Side-chain swaps in an antibody against a STAS domain protein

The target, a STAS domain-containing protein from Alicyclobacillaceae: MSLSVQVTQASPQSAVVKVEGEVDIFTVDHLLAAIEKCNAKTIVLNCEGLVFIDSTGIGLLLRKMVELKEQGINVTFDSVPEPIDAILDEMGIYEILDELNGR

The starting antibody Fv: VH: QVQLRESGPGLVKPSQTLSLTCTVSGDSTNPYFYFWNWIRQRPGRGLEWIGYIFGQGLTYYNPSLRSRIAISLETAKNQLSLRLSSVSAADTAIYYCARDDLDVDIPGLGLYSDFWGQGTLVTVSS VL: DIQMTQSPSSLSASVGDRVTITCRASHNVYQFVNWYQQKPGKAPKLLIYATSNLESGVPSRFSGSGSRTDFTLTISSLQPEDFAAYYCQQRTLKSATFGQGTRLEIK

Predicted starting complex, target first:
């Protein structure tokens, strides 16, 4: 399935990655590459257009977030649609992100 | 190959604190990529999850044991630790450490324990 | 607090039998259920993760199914090495709860 990713540099230290479509094993590398190319210490994934993410997509994205934290870069979710938000919350993803971001 | 090994005293007196160490060896080096678990098995009983640690301090504990548990990770030594306070005979068990991976080759989050220590028996007795 | 209720607690069967073990969660756990095998004196071994995914090296006679609150482990043709204890586990980043186990014994 398709994934659209658009990067906006919001300030010298922050970027927004707009995610639209589906994140799975076939598309997640496109998202990871966009995140890697951000020149920022704070990256916000705007998930308003996210329709689907499977456990493979979640796992690979989390792994990338951990790797970037070691480099001093914080990645967070924003505007997560309710069905996906419920899964991420139940999985404990938000608690992991809080740990990665020093909360 | 990653290997985990539990160590600690085999005998602990009631009301004392049980302290166990899990040493990680092999090719794994970065604790941030792993969830480090303690699991136990009381005699004649099934598996009971104790808790895990992720990163530098994110811990989740089994609610039934929560007030007595402390799990910590010393990354420089690749050592996972469990402290269980105020023990009684009910805490006699085989204690296992286990590691969960986030591996790209596995469908899903890698939220399962595929590397286990051999287990160490701890007896709580006078 | 998620509870996992596993049944039966013990089962006697013969080589070649089809065996089914069930696990019921107290809350919706989506697809996040694993199955482990444990032989006497040994650490548990992963069989199935995320409901239906077979771990590498696990024989194809093992299969898993289910969703939300009801999950099943099936052994299609029981072999002598399959006599062991079996545990389901719900697993999220917030908790990891085992069922109480099923002992599968030779008849």
């Amino acid at each position: 399935m398709s994934l659209s990713v658009q990067v906006t540099q919001a300030s010298p230290q922050s970027a927004v990655v707009k995610v639209e479509g589906e994140v799975d094993i076939f598309t997640v590398d496109h998202l990871l590459a966009a995140i890697e190319k951000c020149n920022a210490k704070t990256i916000v994934l705007n998930c308003e257009g996210l329709v689907f993410i499977d456990s493979t997509g979640i796992g690979l994205l989390l792994r990338k977030m951990v790797e970037l934290k070691e480099q001093g870069i914080n990645v967070t979710f924003d505007s997560v649609p309710e069905p996906i938000d419920a899964i991420l919350d139940e999985m404990g993803i938000y608690e992991i992100l809080d740990e990665l971001n020093g909360r | 190959q990653v290997q985990l090994r539990e160590s600690g005293p085999g005998l602990v007196k009631p009301s004392q604190t049980l302290s166990l160490t899990c040493t990680v060896s092999g090719d794994s080096t970065n604790p941030y990529f792993y969830f480090w678990n303690w699991i136990r098995q009381r005699p004649g009983r099934g598996l009971e999850w104790i808790g895990y640690i992720f990163g530098q301090g994110l811990t989740y504990y089994n609610p039934s044991l929560r007030s007595r548990i402390a799990i910590s990770l010393e990354t420089a030594k690749n050592q996972l630790s469990l402290r269980l306070s105020s023990v009684s005979a009910a805490d006699t068990a085989i204690y296992y450490c286990a590691r969960d991976d986030l591996d790209v080759d596995i469908p899903g989050l890698g939220l399962y324990s595929d590397f286990w220590g051999q287990g160490t028996l701890v007896t709580v007795s006078s | 607090d998620i509870q996992m209720t596993q049944s039966p607690s013990s089962l006697s069967a013969s080589v070649g039998d089809r065996v089914t073990i069930t696990c019921r969660a107290s809350h919706n756990v989506y697809q996040f259920v694993n199955w482990y095998q444990q032989k006497p004196g040994k650490a548990p071994k992963l069989l199935i993760y995320a409901t239906s995914n077979l771990e590498s090296g696990v024989p194809s006679r093992f299969s898993g199914s289910g969703s939300r609150t009801d999950f099943t482990l099936t052994i299609s043709s029981l072999q002598p090495e399959d006599f062991a204890a079996y545990y389901c586990q719900q697993r999220t980043l917030k908790s990891a709860t085992f069922g109480q186990g099923t002992r599968l014994e030779i008849k």

The site was largely helical, with hydrophobic residues such as M91 and I96 alongside charged R63, E95 and E99. Antibody residues carry H: for heavy or L: for light and are numbered sequentially along each chain, while target residues have no prefix. Every structure and outcome here is a prediction, with no binding measurements behind it. Each variant was compared with the parent, the best design up to that point.

The first variant combined H:F54S, H:Y60K and L:K94L. H:F54 had rested against I96, E99 and L100, H:Y60 had hydrogen-bonded to E95, and L:K94 had formed a salt bridge with D89. It came out behind in the prediction, with no reliable placement on the target. Removing two rings and a charge pair probably cost too much.

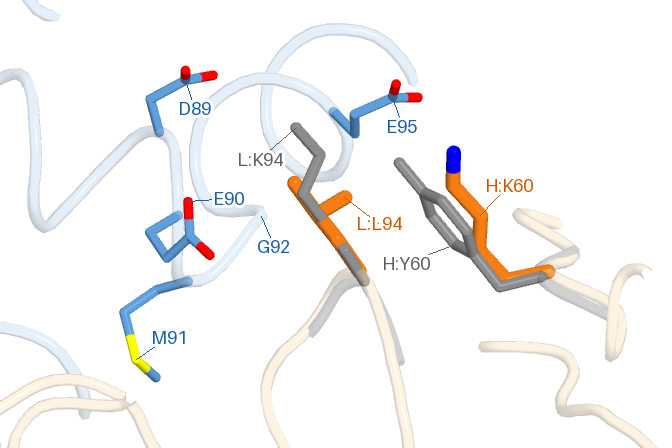
L:K94L and H:Y60K near D89 and E95, with old side chains gray, new ones orange and target residues blue. These views use one predicted model apiece and draw its polar contacts as dashes; only those that persist from model to model count as bonds in the text.

Next came H:V104W, H:G108H and L:K94L. H:V104 had lain against R63, H:G108 had grazed S55 and T56, and L:K94 had paired with D89. This variant fell behind, and its pose was uncertain. Added bulk or the missing lysine could have been responsible.

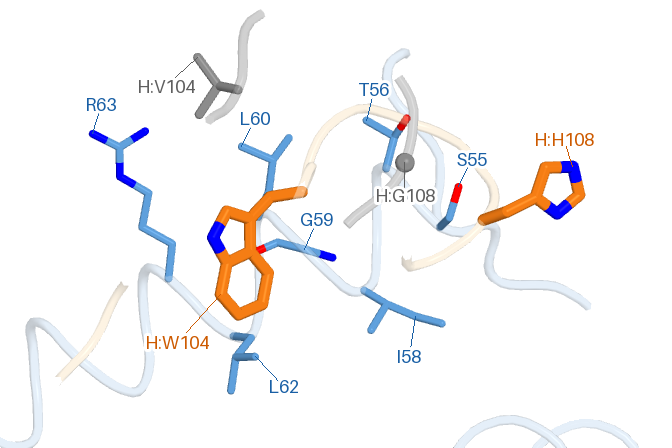
H:V104W and H:G108H near S55, T56 and R63.

H:L58K, H:L102M and H:G108N replaced a leucine against E95, I96 and E99, another against L62, and the glycine near S55. The prediction put this variant behind, without a dependable pose. Lysine might complement the glutamates but may have covered I96 less well.

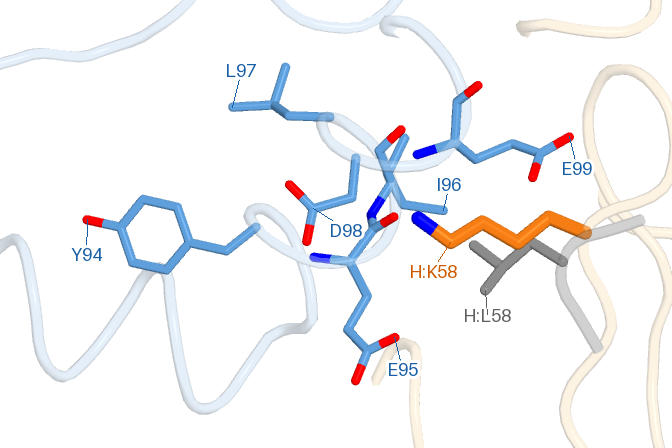
H:L58K near E95, I96 and E99.

H:Y32F and H:F33L altered a tyrosine with no steady contact and a ring touching V66 and E70. The result was level with the parent, which was retained. H:F32 reached E99 and L100 while H:L33 kept only E70, so gain and loss may have cancelled.

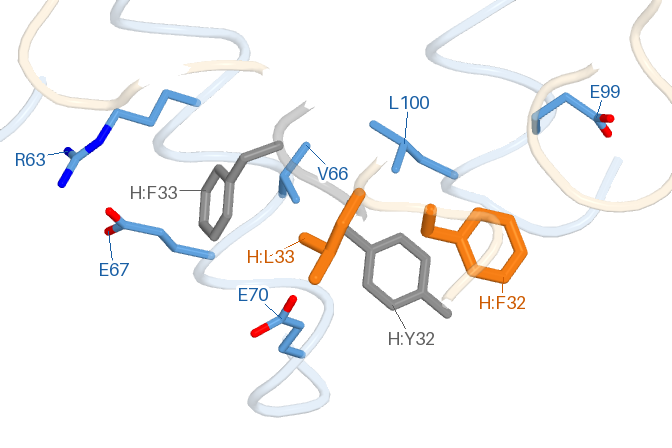
H:F33L and H:Y32F near V66, E70, E99 and L100.

H:L58Y was paired with L:L93R. H:L58 had covered E95, I96 and E99, and L:L93 had nestled against M91, G92, I93 and I96. The pair came out behind and could not be placed with confidence. Arginine plausibly suited that hydrophobic patch poorly, though the tyrosine may have contributed.

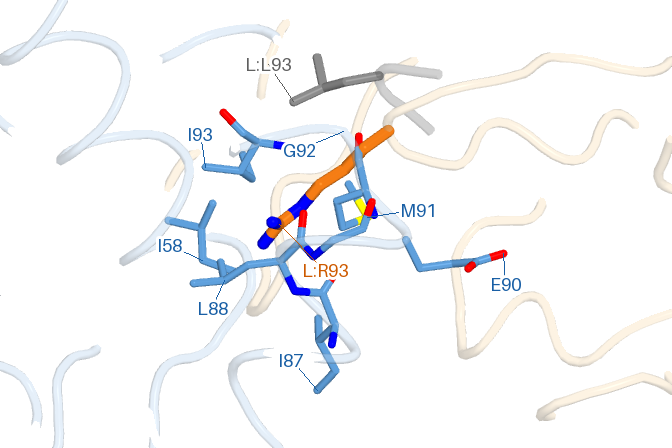
L:L93R near M91, G92 and I93.

H:G57S and H:L109F changed a glycine whose backbone bonded to E99 and a leucine touching I58, G59 and M91. This variant came out ahead and became the parent. H:S57 added a second hydrogen bond to E99, and H:F109 extended the leucine's contacts to I93. Both swaps seemed to build on existing interactions, and either could explain the gain.

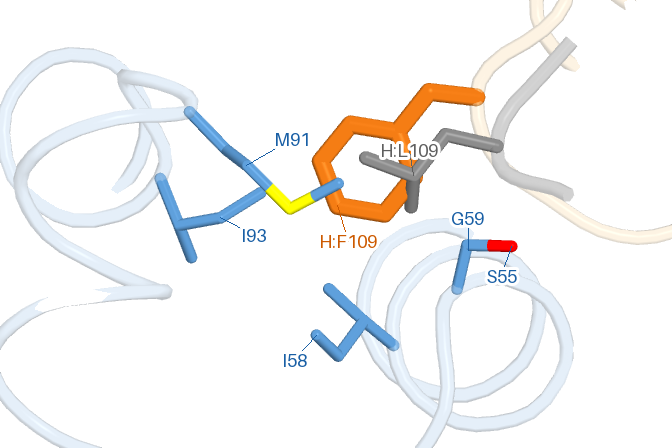
H:L109F near I58, G59, M91 and I93.

In this parent, L:F32 only brushed S55, and L:K94 bonded to the backbone of D89 and E90. Swapping them as L:F32R and L:K94R made no clear difference, so the parent stayed. L:R32 found no steady partner, while L:R94 kept the D89 bond and bridged to E95, apparently trading one interaction for another.

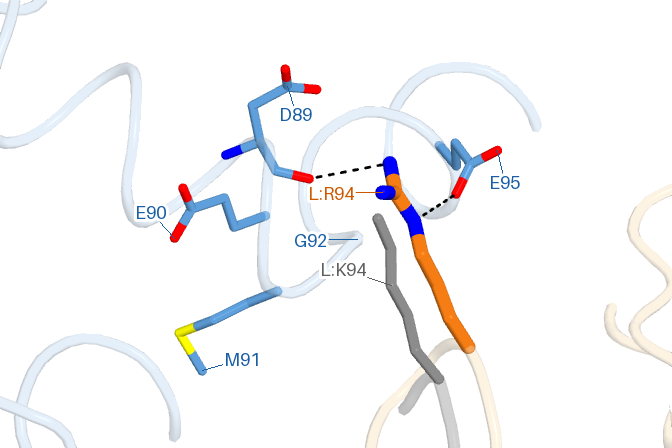
L:K94R near D89, E90 and E95.

H:G55A, H:L102F and L:F32Y involved residues that had skimmed E99, leaned on L62 and brushed S55, respectively. The variant finished behind. H:A55 met E99, H:F102 exchanged L62 for contact and a backbone hydrogen bond with R63, and L:Y32 held nothing steadily. These contacts did not clearly explain the setback.

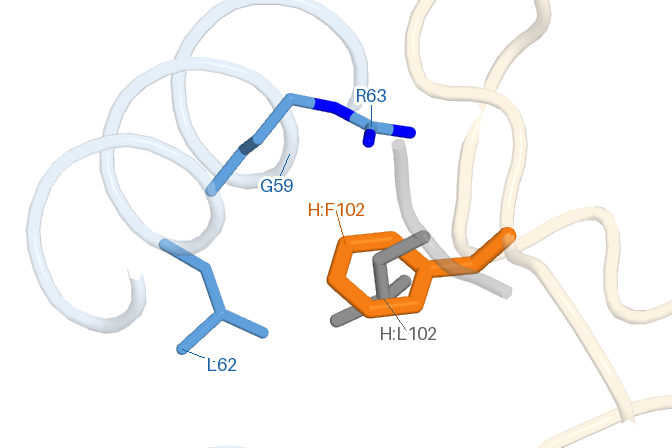
H:L102F near L62 and R63.

H:L102W and H:G108H again changed the leucine against L62 and the glycine near S55 and T56. The prediction placed this variant far ahead, making it the parent. The pose shifted: H:W102 lay against R63 and bonded to it through the backbone, H:D101 gained a salt bridge to R63, and H:V104 met S55 and I58, while H:F109 left G59 and M91. H:H108 hardly reached M91. Since phenylalanine at H:102 had made similar contacts, the wider reseating of the loop may have mattered more than the ring's own contacts.

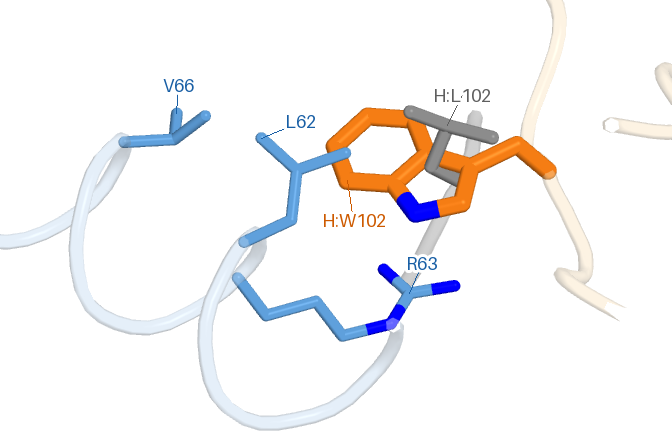
H:L102W near L62, R63 and V66.

H:D105L, H:P107R and L:L93P replaced residues with faint contacts to S55 and M91, respectively, and a leucine against G92 and I96. This set came out far behind. Neither new heavy-chain residue engaged steadily, and L:P93 touched M91 and I96. H:W102 stopped leaning on R63 and H:V104 lost S55 and I58, suggesting that the swaps disturbed loop shape.

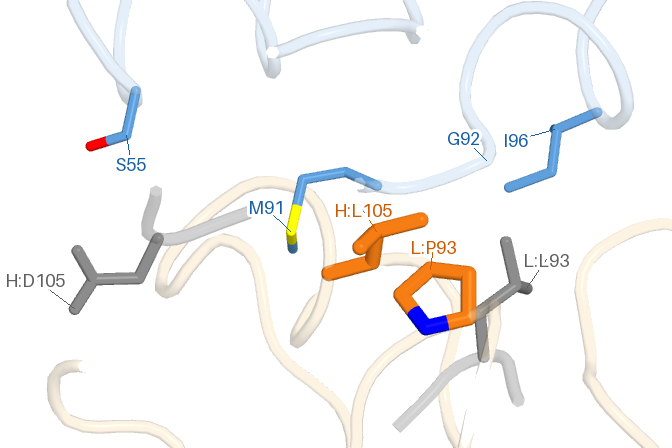
L:L93P and H:D105L near S55, M91, G92 and I96.

Another variant carried H:Q56H, H:D105T and H:I106L. The backbone of H:Q56 had bonded to E99, H:D105 had grazed S55, and H:I106 had fitted among D54, S55, I58, I87 and M91. It landed far behind. Most contacts survived, but H:L106 lost I87 and H:V104 lost S55. Isoleucine's branching may have mattered, although these small losses hardly explained so large a drop.

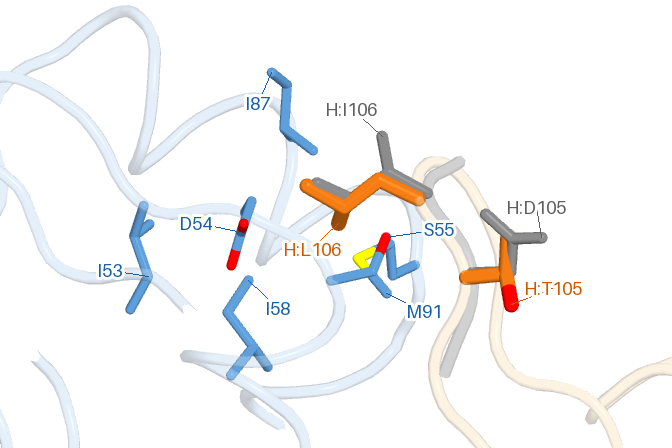
H:I106L and H:D105T near S55, I58, I87 and M91.

H:Y32Q, H:F35E and H:F109W changed three rings: one skimming E99 and L100, one on I96, and one against L62, I93 and I96. The variant fell far behind, with no trustworthy pose. A charge beside I96 or crowding from tryptophan could have been the cause.

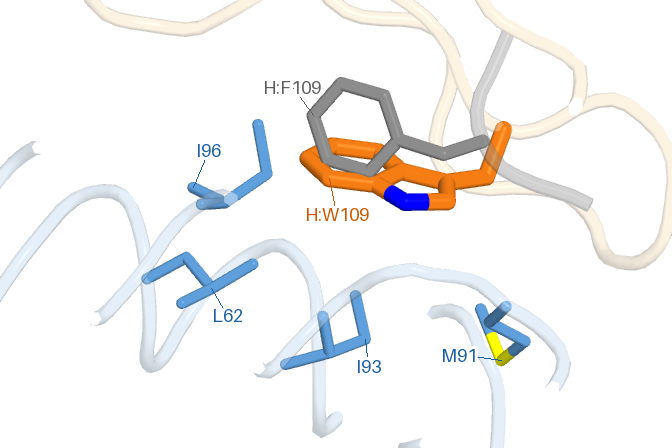
H:F109W near L62, I93 and I96.

H:Y32L, H:I106K and L:K94F replaced the tyrosine near L100, the isoleucine among I58, I87 and M91, and a lysine by then bridging to E95. The prediction left it far behind and its placement unresolved. Putting charge into a hydrophobic patch while removing a salt bridge was probably costly.

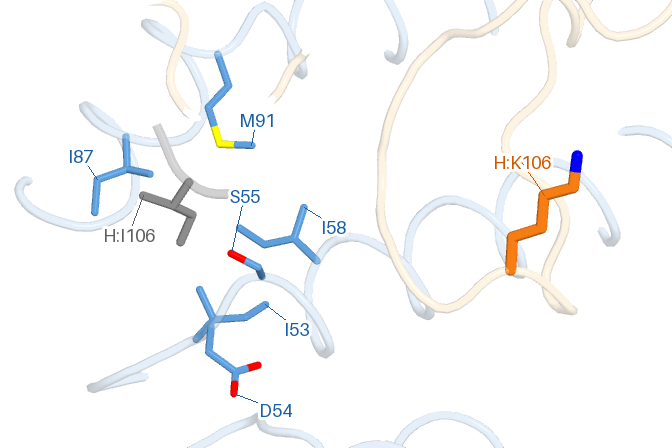
H:I106K near I58, I87 and M91.

H:F54L, H:L58I and H:P107L altered two residues covering I96 and E99 and the proline near M91. Despite staying hydrophobic, this variant came out far behind and lacked a credible pose. Side-chain shape or the proline's rigidity may have been needed.

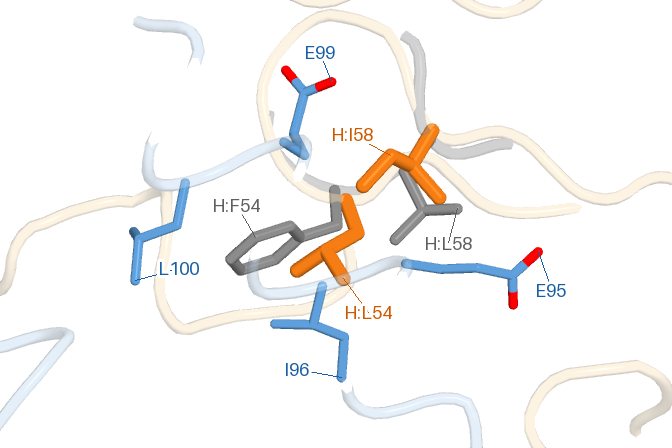
H:L58I and H:F54L near E95, I96, E99 and L100.

H:F54Y, H:H108G and L:K94R changed the ring on I96, E99 and L100, the histidine grazing M91, and the lysine paired with E95. This variant moved ahead and became the parent. H:Y54 kept I96 and E99, H:G108 remained peripheral, and L:R94 added backbone bonds to D89 and E90 while bridging to E95. Arginine's several donors may have helped, though it had brought no gain alongside L:F32R. Restoring the glycine suggested that H:L102W had driven the earlier leap.

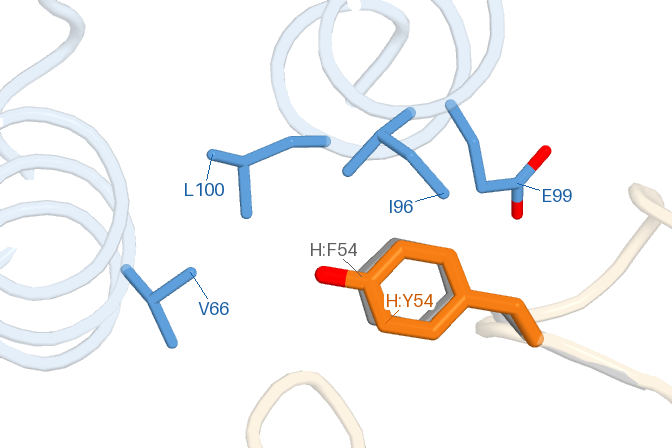
H:F54Y near I96, E99 and L100.

H:L58N and H:I106W replaced the leucine over E95, I96 and E99 and the isoleucine reaching from D54 to M91. The pair ended far behind. H:N58 made no steady contact, H:W106 touched only M91, and H:Y60 lost E95. Asparagine was probably too polar and tryptophan too bulky.

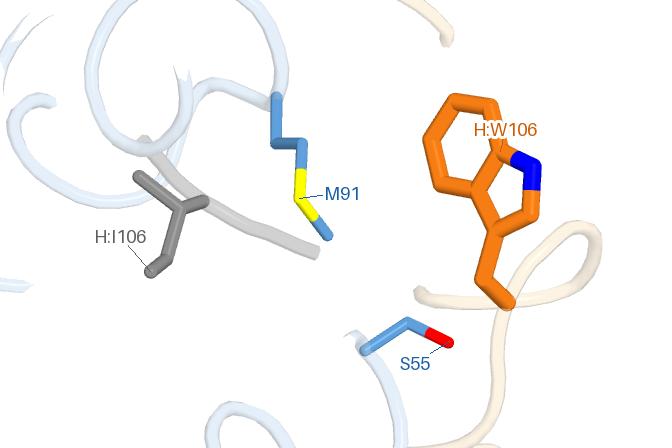
H:I106W near S55 and M91.

The best design carried H:F54Y, H:G57S, H:L102W, H:L109F and L:K94R. It came out far ahead of the start in the prediction, with a confidently modelled interface.

Its sequence: VH: QVQLRESGPGLVKPSQTLSLTCTVSGDSTNPYFYFWNWIRQRPGRGLEWIGYIYGQSLTYYNPSLRSRIAISLETAKNQLSLRLSSVSAADTAIYYCARDDWDVDIPGFGLYSDFWGQGTLVTVSS VL: DIQMTQSPSSLSASVGDRVTITCRASHNVYQFVNWYQQKPGKAPKLLIYATSNLESGVPSRFSGSGSRTDFTLTISSLQPEDFAAYYCQQRTLRSATFGQGTRLEIK

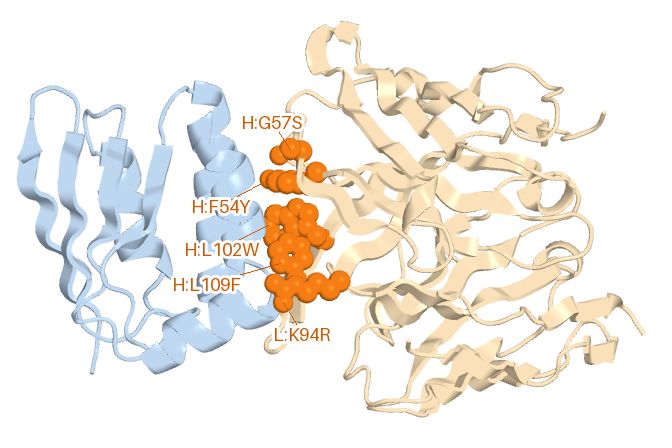
The whole final complex, with the target pale blue, the antibody pale orange and side chains that differ from the start as orange spheres.

For this target, the predictions favored close-fitting hydrophobic side chains: tryptophan at H:102 against L62 and R63, isoleucine at H:106 among I58, I87 and M91, phenylalanine at H:109 against L62 and I93, and rings at H:35 and H:54 with leucines at H:58 and L:93 around I96. Around these, they favored polar partners: H:D101 for R63, H:S57 for E99, H:Y60 for E95, and L:R94 for E95 and the backbone of D89 and E90. Although no swap was tested alone, the predictions argued against putting charge on the hydrophobic patches, removing the positive charge at L:94, or replacing H:L58, H:I106 or H:P107.